How can a small helical protein grip a surface where charged side chains sit among aromatic rings, prolines and exposed loop backbone? That is the problem posed by this site on a bacterial cupin domain-containing protein.

The target sequence is: MIIKGGELPASGGRKPYPIEGRQVPIQHFVVRVTTPDNPFPPHKHEQGELWYIIEGQAIVTLDGQDHLVEAGDLIVLEPWVEHGLRAEGQVTWICMG

The starting binder, 74 residues long, is: GPLSLRERFEEFIERARRYARSPEDIFELALEYFGRDRNFRENIEYILKAIYYYWRRGETDELEDQLRSMLGLN

Structure prediction before any mutation:
């Protein structure tokens, strides 16, 4: 099965890939574009996540500490780790888990 | 069996979009669907702030996205 990203709808900088119900080891795969207008404030939950930076730079907060991240970086979010993301410009990234 | 968190979120969004007339309505509905879930309780301050901020601006798609992310559903 191949999902063509160019054929998918995108709204508000969110492009979800339709993998729900597929027998793969993740429940979601979402490409996001974030700007200064819509940061993700720090939050925490049971589900672990992976974030991968496709393009641009972001500031990622992990348990209250800020980290500059750039294209090619992987952020590993284990359960209950507090995590947030903001950008001064535009960042394109993947969240999956 | 019982609904998963993801299934409850989808039902919550459908009801919120159809029936909510205020940010208070959205929060009360969220308590009904998620009040016993640790994901919700651990983020309740940010969830409340997001509801008031985005709903008042008419940015309901953005609100849904923020709530989805805070519950770990993305």
């Amino acid at each position: 099965m191949i999902i063509k990203g160019g054929e998918l709808p995108a709204s508000g900088g969110r492009k979800p890939y339709p993998i729900e119900g597929r027998q793969v080891p993740i429940q979601h795969f979402v490409v996001r574009v974030t700007t200064p207008d819509n940061p993700f404030p720090p939050h925490k939950h049971e589900q672990g996540e992976l974030w991968y930076i496709i393009e641009g730079q972001a500031i990622v907060t992990l348990d209250g500490q800020d980290h500059l991240v750039e294209a090619g970086d992987l952020i590993v979010l284990e359960p209950w780790v507090e995590h947030g993301l903001r950008a001064e410009g535009q960042v394109t990234w993947i969240c999956m888990g | 069996g019982p609904l998963s968190l993801r299934e409850r979120f989808e039902e919550f969004i459908e009801r919120a979009r159809r029936y909510a007339r205020s940010p208070e309505d959205i929060f009360e509905l969220a308590l009904e669907y998620f009040g016993r879930d640790r994901n919700f309780r651990e983020n309740i301050e940010y969830i409340l702030k997001a509801i008031y901020y985005y709903w008042r601006r008419g940015e309901t798609d953005e609100l849904e996205d923020q709530l989805r992310s805070m519950l770990g559903l993305n």

All structures and outcomes here are predictions, with no measured affinities behind them. Each mutant makes one substitution in the binder and is compared with the parent, the best design so far.

What does R38->A do in the binder's third helix? Computed binding goes down. Alanine still lies against target W80, but probably covers less of the ring than the long arginine does. Binder Q66 also loses its packing against target F40.

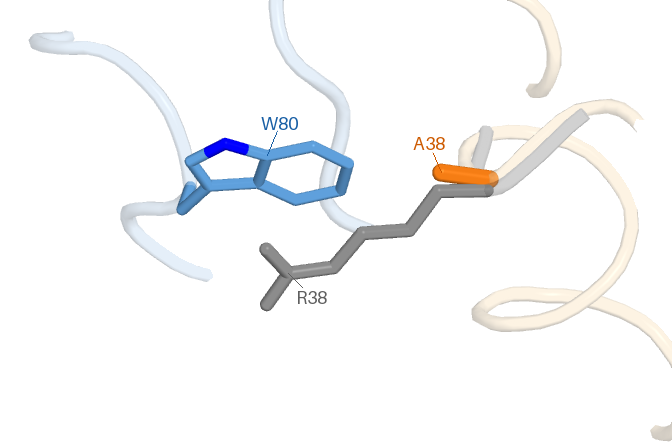
R38->A beside target W80, with the old side chain gray, the new one orange and target residues blue. Each close-up shows one of several predicted models, with close polar atoms joined by dashes; the text follows the consensus of the predictions, so the two can differ.

How does Q66->V, in the fourth helix, fare? The modelled interface deteriorates. Glutamine hydrogen-bonds to the backbone of target P39 and rests on F40. Valine, shorter and nonpolar, cannot make that bond and only grazes target P39 and P41.

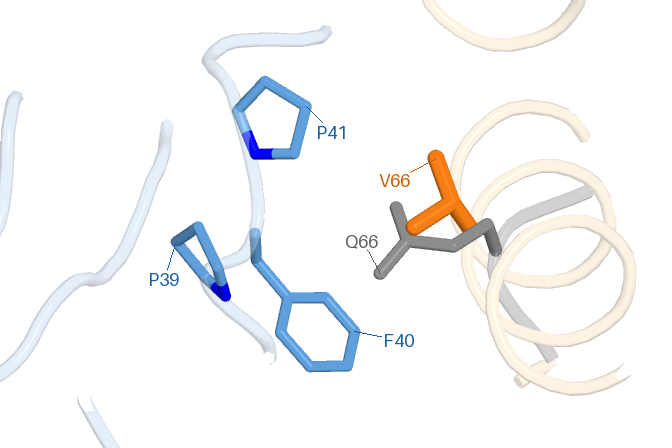
Q66->V with target P39, F40 and P41.

What follows from E59->K, a charge reversal in a binder loop? The modelled interface improves greatly, and this mutant becomes the parent. Glutamate has no lasting target contact and lysine merely brushes target D37, so relief of repulsion between acids is a possible cause. Nearby, binder D61, E62 and D65 gain packing against target S11, G12 and F40, respectively, although binder S69 loses its hydrogen bond to target R32.

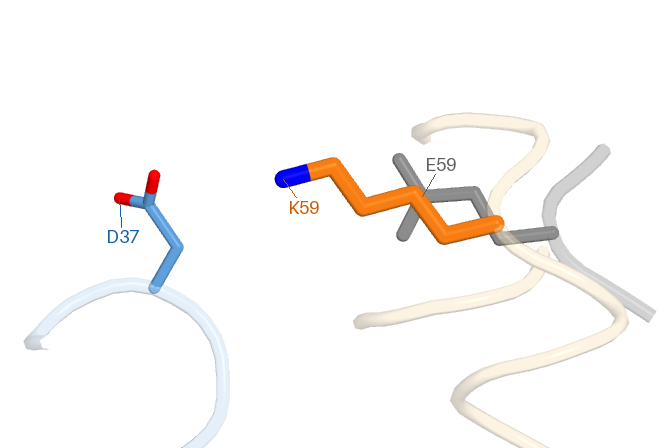
E59->K near target D37.

What happens with D65->Q in the fourth helix? Computed binding goes down sharply. Aspartate forms salt bridges with target R14 and R32 and touches F40. Glutamine hydrogen-bonds to R14 and reaches target G12, but makes neither bridge, which suggests that the arginine pair favors a negative partner.

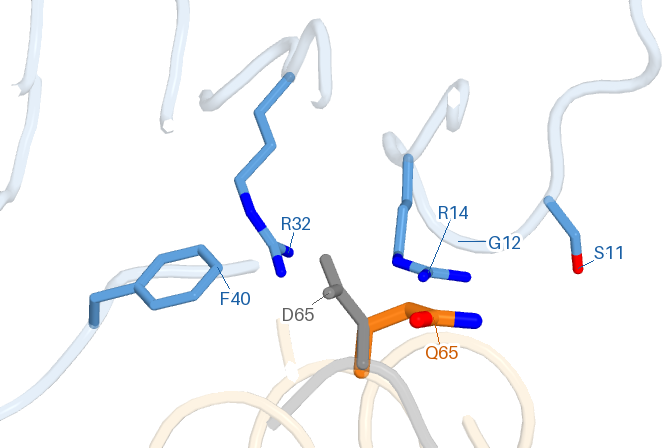
D65->Q with target R14, R32 and F40.

Does removing a hydroxyl from the same helix, by S69->A, matter? The mutant is superior by the score and becomes the parent. Packing on target F40 and a backbone hydrogen bond to target H45 persist, while the bond to target H43 passes from serine's side chain to alanine's backbone. The hydroxyl seems dispensable, and alanine's preference for helices may help.

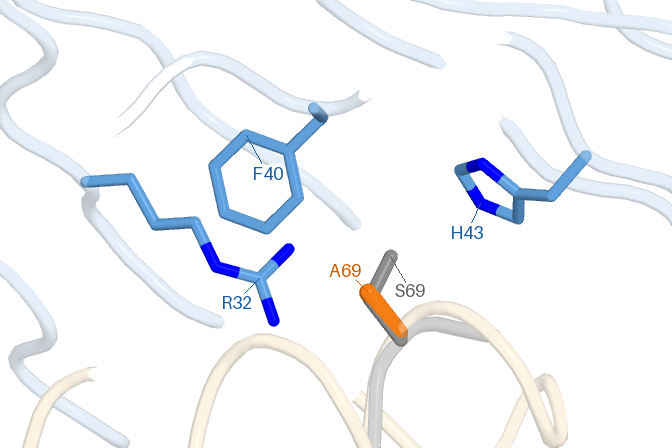
S69->A with target R32, F40 and H43.

What comes of E62->N, earlier in that helix? The modelled interaction gets weaker. Glutamate lies against target G12, whereas the shorter asparagine only skims G12 and N38. Binder D65 also loses its packing on target R32 and F40, which may contribute.

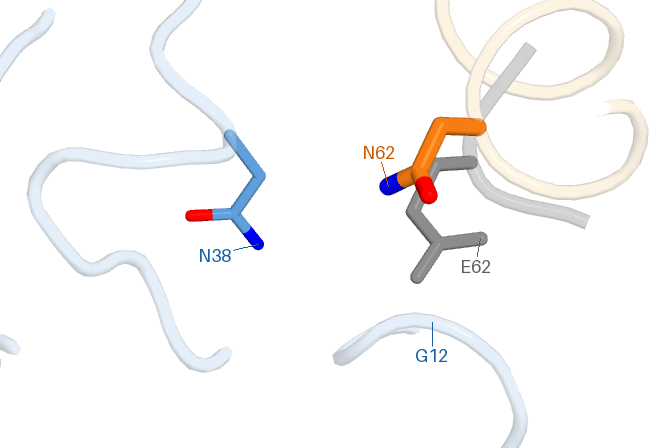
E62->N near target G12 and N38.

How does the fourth helix take R68->Q? The modelled interface deteriorates markedly. Binder R68 lies against target R14 despite their like charges. Glutamine removes the repulsion and makes a hydrogen bond to R14, but gives up the packing, which appears to be worth more.

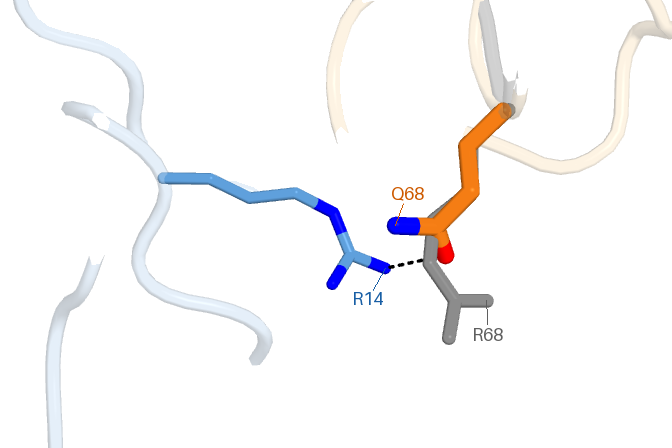
R68->Q beside target R14.

What is the effect of N74->Q at the binder's C-terminus? Computed binding goes down. Asparagine hydrogen-bonds to H28, R32 and E49 on the target's strands and rests against H28 and C95. Glutamine keeps most of this and adds other contacts, but loses the bond to H28, perhaps because its extra methylene misplaces the amide.

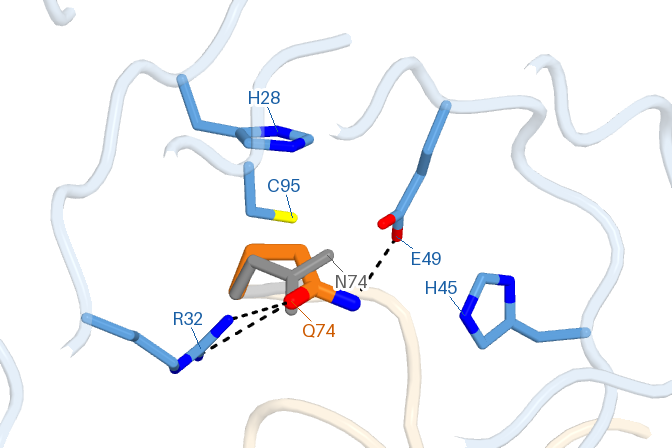
N74->Q among target H28, R32, E49 and C95.

Where does E42->Q, in the third helix, leave the design? It is inferior by the score. The amide stays against target W80 but loses both the packing and the salt bridge with target K44. Since the two side chains are similar in size, charge is the likely difference.

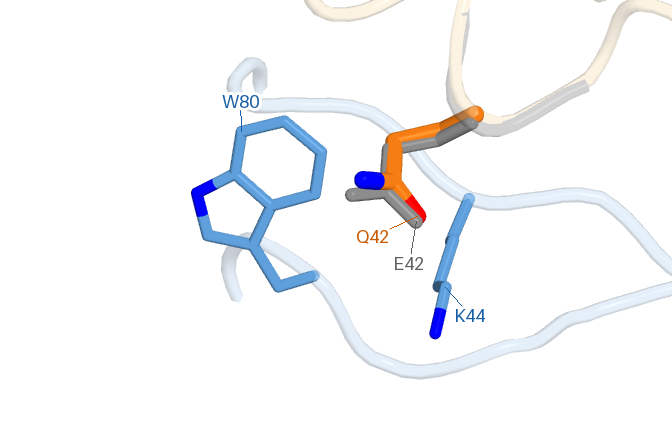
E42->Q with target K44 and W80.

And what of the opposite exchange, Q66->E? The modelled interaction gets much weaker. The mutant cannot be placed reliably on the target, so no new contacts explain the result. Glutamine can donate a hydrogen bond to the backbone carbonyl of target P39, and charged glutamate, like valine, cannot.

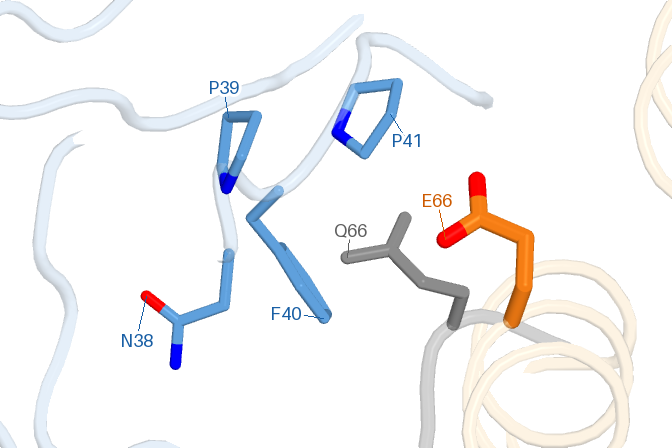
Q66->E with target N38, P39, F40 and P41.

What does trimming a ring from the third helix, by Y46->V, do? Computed binding goes up, and valine is carried forward. Tyrosine lies against target P41 and P42, and valine against P41 alone. A compact nonpolar group may fit this loop more easily, though the contacts do not account for the gain.

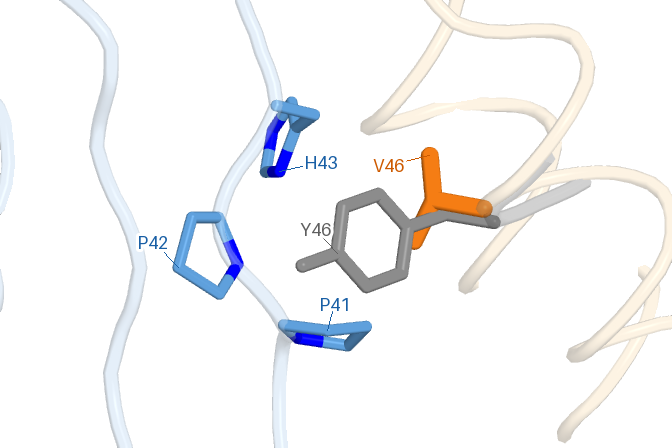
Y46->V beside target P41, P42 and H43.

How does N43->Q, a turn earlier, compare? It is far inferior by the score. The hydrogen bond to the backbone of target K44 survives, but packing on target H43 disappears, as does that of binder D65 on target R32 and F40. The longer side chain may nudge the binder out of position.

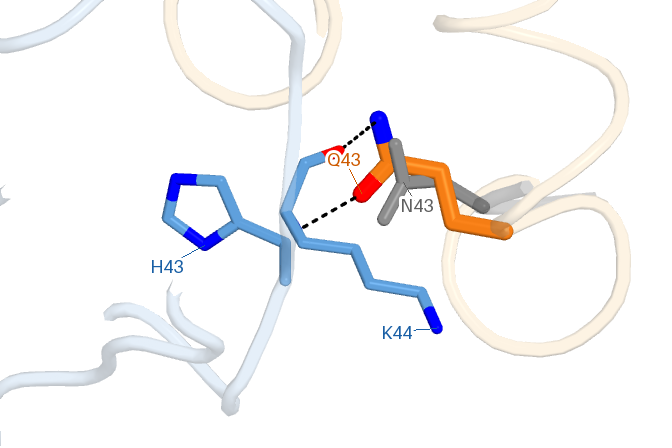
N43->Q with target H43 and K44.

What results from L73->A in the binder's tail? Computed binding is about unchanged, and the parent is kept. Leucine only grazes target H28, and alanine has no lasting contact. Binder N74 loses its hydrogen bond to H28 while binder R6 gains one to the backbone of target Q27, possibly in compensation.

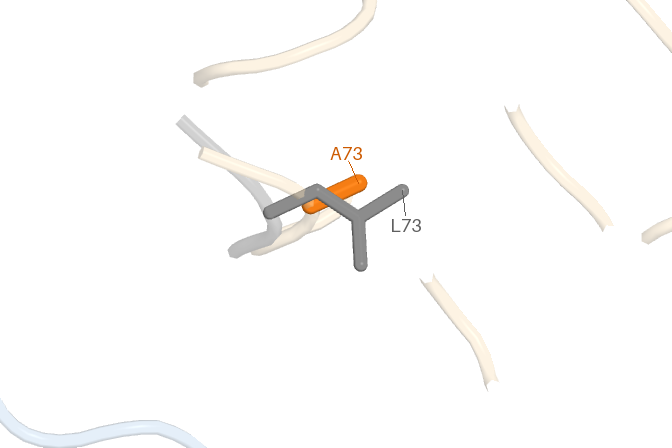
L73->A, with no target residue near enough to draw.

How does an aromatic substitution, R68->Y, fare? The modelled interaction holds roughly steady, and the parent keeps arginine. Tyrosine also lies against target R14, supporting the idea that packing matters more than charge here. Binder D65 loses its salt bridge to R14, while binder R6 approaches that arginine and gains a bridge to target E20.

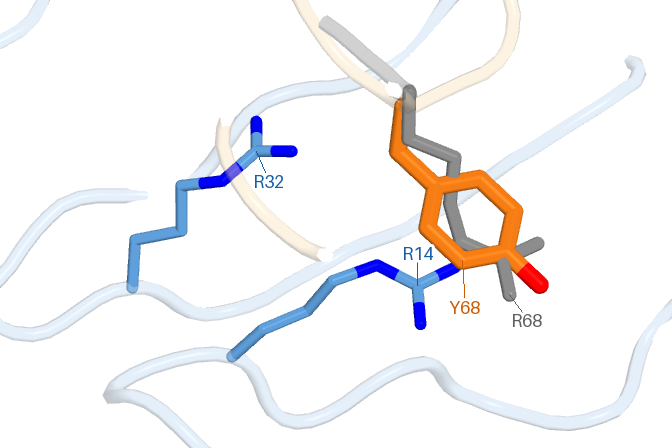
R68->Y with target R14 and R32.

Does E62->T make a difference? The mutant is about level by the score and is not adopted. Threonine gives up the packing on target G12 and just brushes target N38. Losing the G12 contact is therefore unlikely to be the whole explanation for asparagine's result.

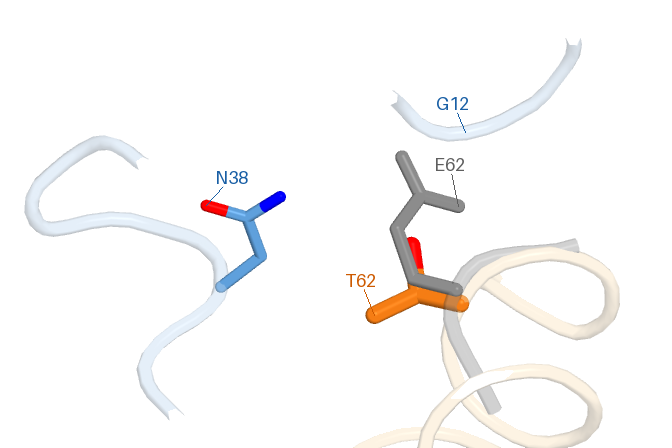
E62->T near target G12 and N38.

What about E62->H at the same position? Computed binding goes down steeply. Histidine finds no stable partner, binder D65 stops packing on target R32, and binder N74 loses its bond to target H28. Asparagine also disturbs D65 whereas threonine does not, so the harm may be indirect.

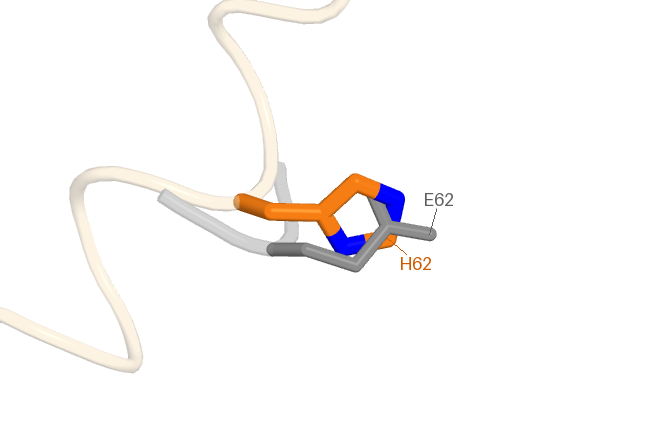
E62->H, with the old binder laid onto the new pose and no target residue close enough to draw.

What happens when R68->P puts proline in the fourth helix? The modelled interface deteriorates severely. Packing on target R14 vanishes, along with the salt bridge from binder D65 to R14 and the packing of binder D61 and E62 on target S11 and G12. Proline probably distorts the helix, and new links from binder Y53 and R57 to target D37 do not make up for the losses.

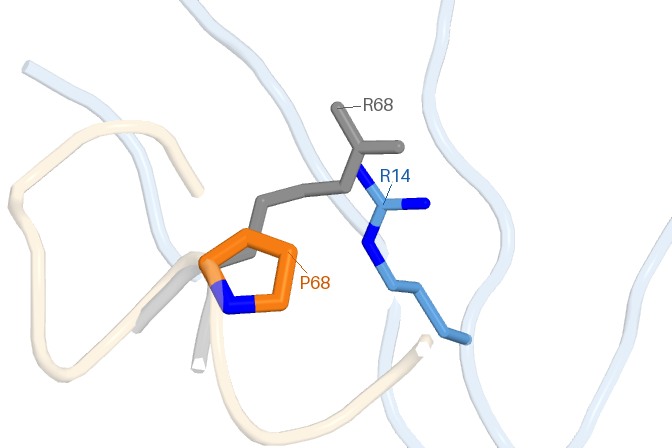
R68->P beside target R14.

How does the charge reversal D65->K play out? The modelled interaction gets far weaker. Lysine touches target R14 and hydrogen-bonds to the backbone of target G12, but both salt bridges are gone and a positive charge now faces the arginines. As with glutamine, the missing carboxylate is the likely cause.

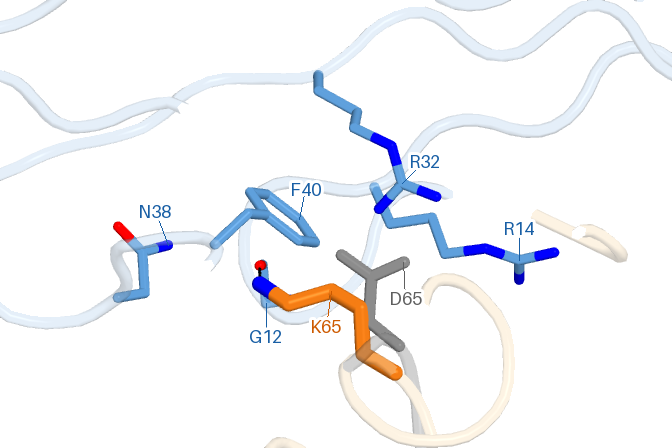
D65->K with target G12, R14, R32 and F40.

What does K59->Y do in the binder's loop? The mutant is far inferior by the score. Lysine makes only glancing contact with target D37, and the tyrosine mutant has no dependable placement, so contacts cannot settle why. Lysine's advantage over both glutamate and tyrosine is consistent with a benefit from positive charge.

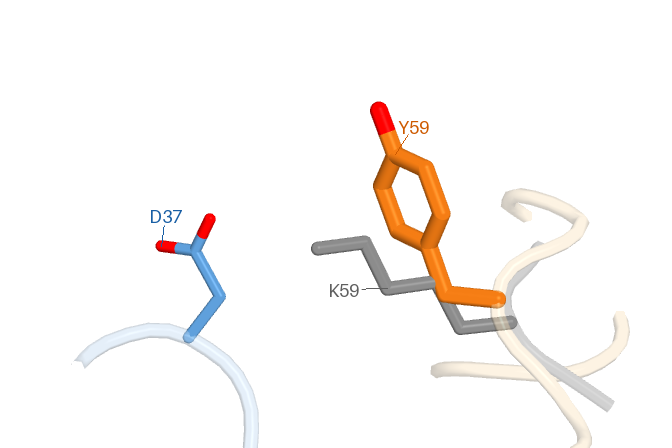
K59->Y near target D37, with the mutant laid onto the parent's pose.

The best design overall carries E59->K + S69->A + Y46->V. Its computed binding is far above that of the start, and its interface is predicted with confidence.

Its sequence is: GPLSLRERFEEFIERARRYARSPEDIFELALEYFGRDRNFRENIEVILKAIYYYWRRGKTDELEDQLRAMLGLN

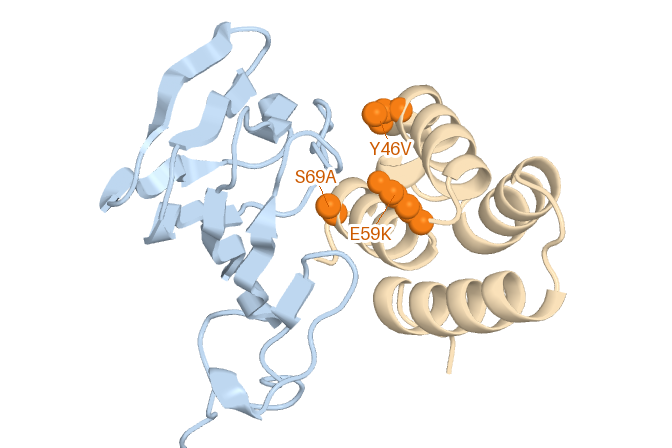
The final complex, with the target pale blue, the binder pale orange and the substituted side chains as orange spheres.

The predictions favor a binder that meets this target with two helices and a tail. On the fourth helix, they call for a carboxylate at 65 facing target R14 and R32, a glutamine at 66 reaching the backbone of target P39, and a large side chain at 68, arginine or tyrosine, to lie against R14. On the third, they favor arginine at 38 over target W80, an acid at 42 beside target K44, and asparagine at 43 against target H43. Compact nonpolar residues suit binder positions 46 and 69, next to target P41 and F40. Lysine suits 59 near target D37, and asparagine suits 74 against the target's strands.

The same predictions argue against lengthening the asparagines at 43 and 74, removing the negative charge at 42 or 65, losing the hydrogen-bond donor at 66, or placing glutamine or proline at 68. Position 73 tolerates alanine, while 62 accepts threonine but neither asparagine nor histidine, apparently because they unsettle the packing of binder D65.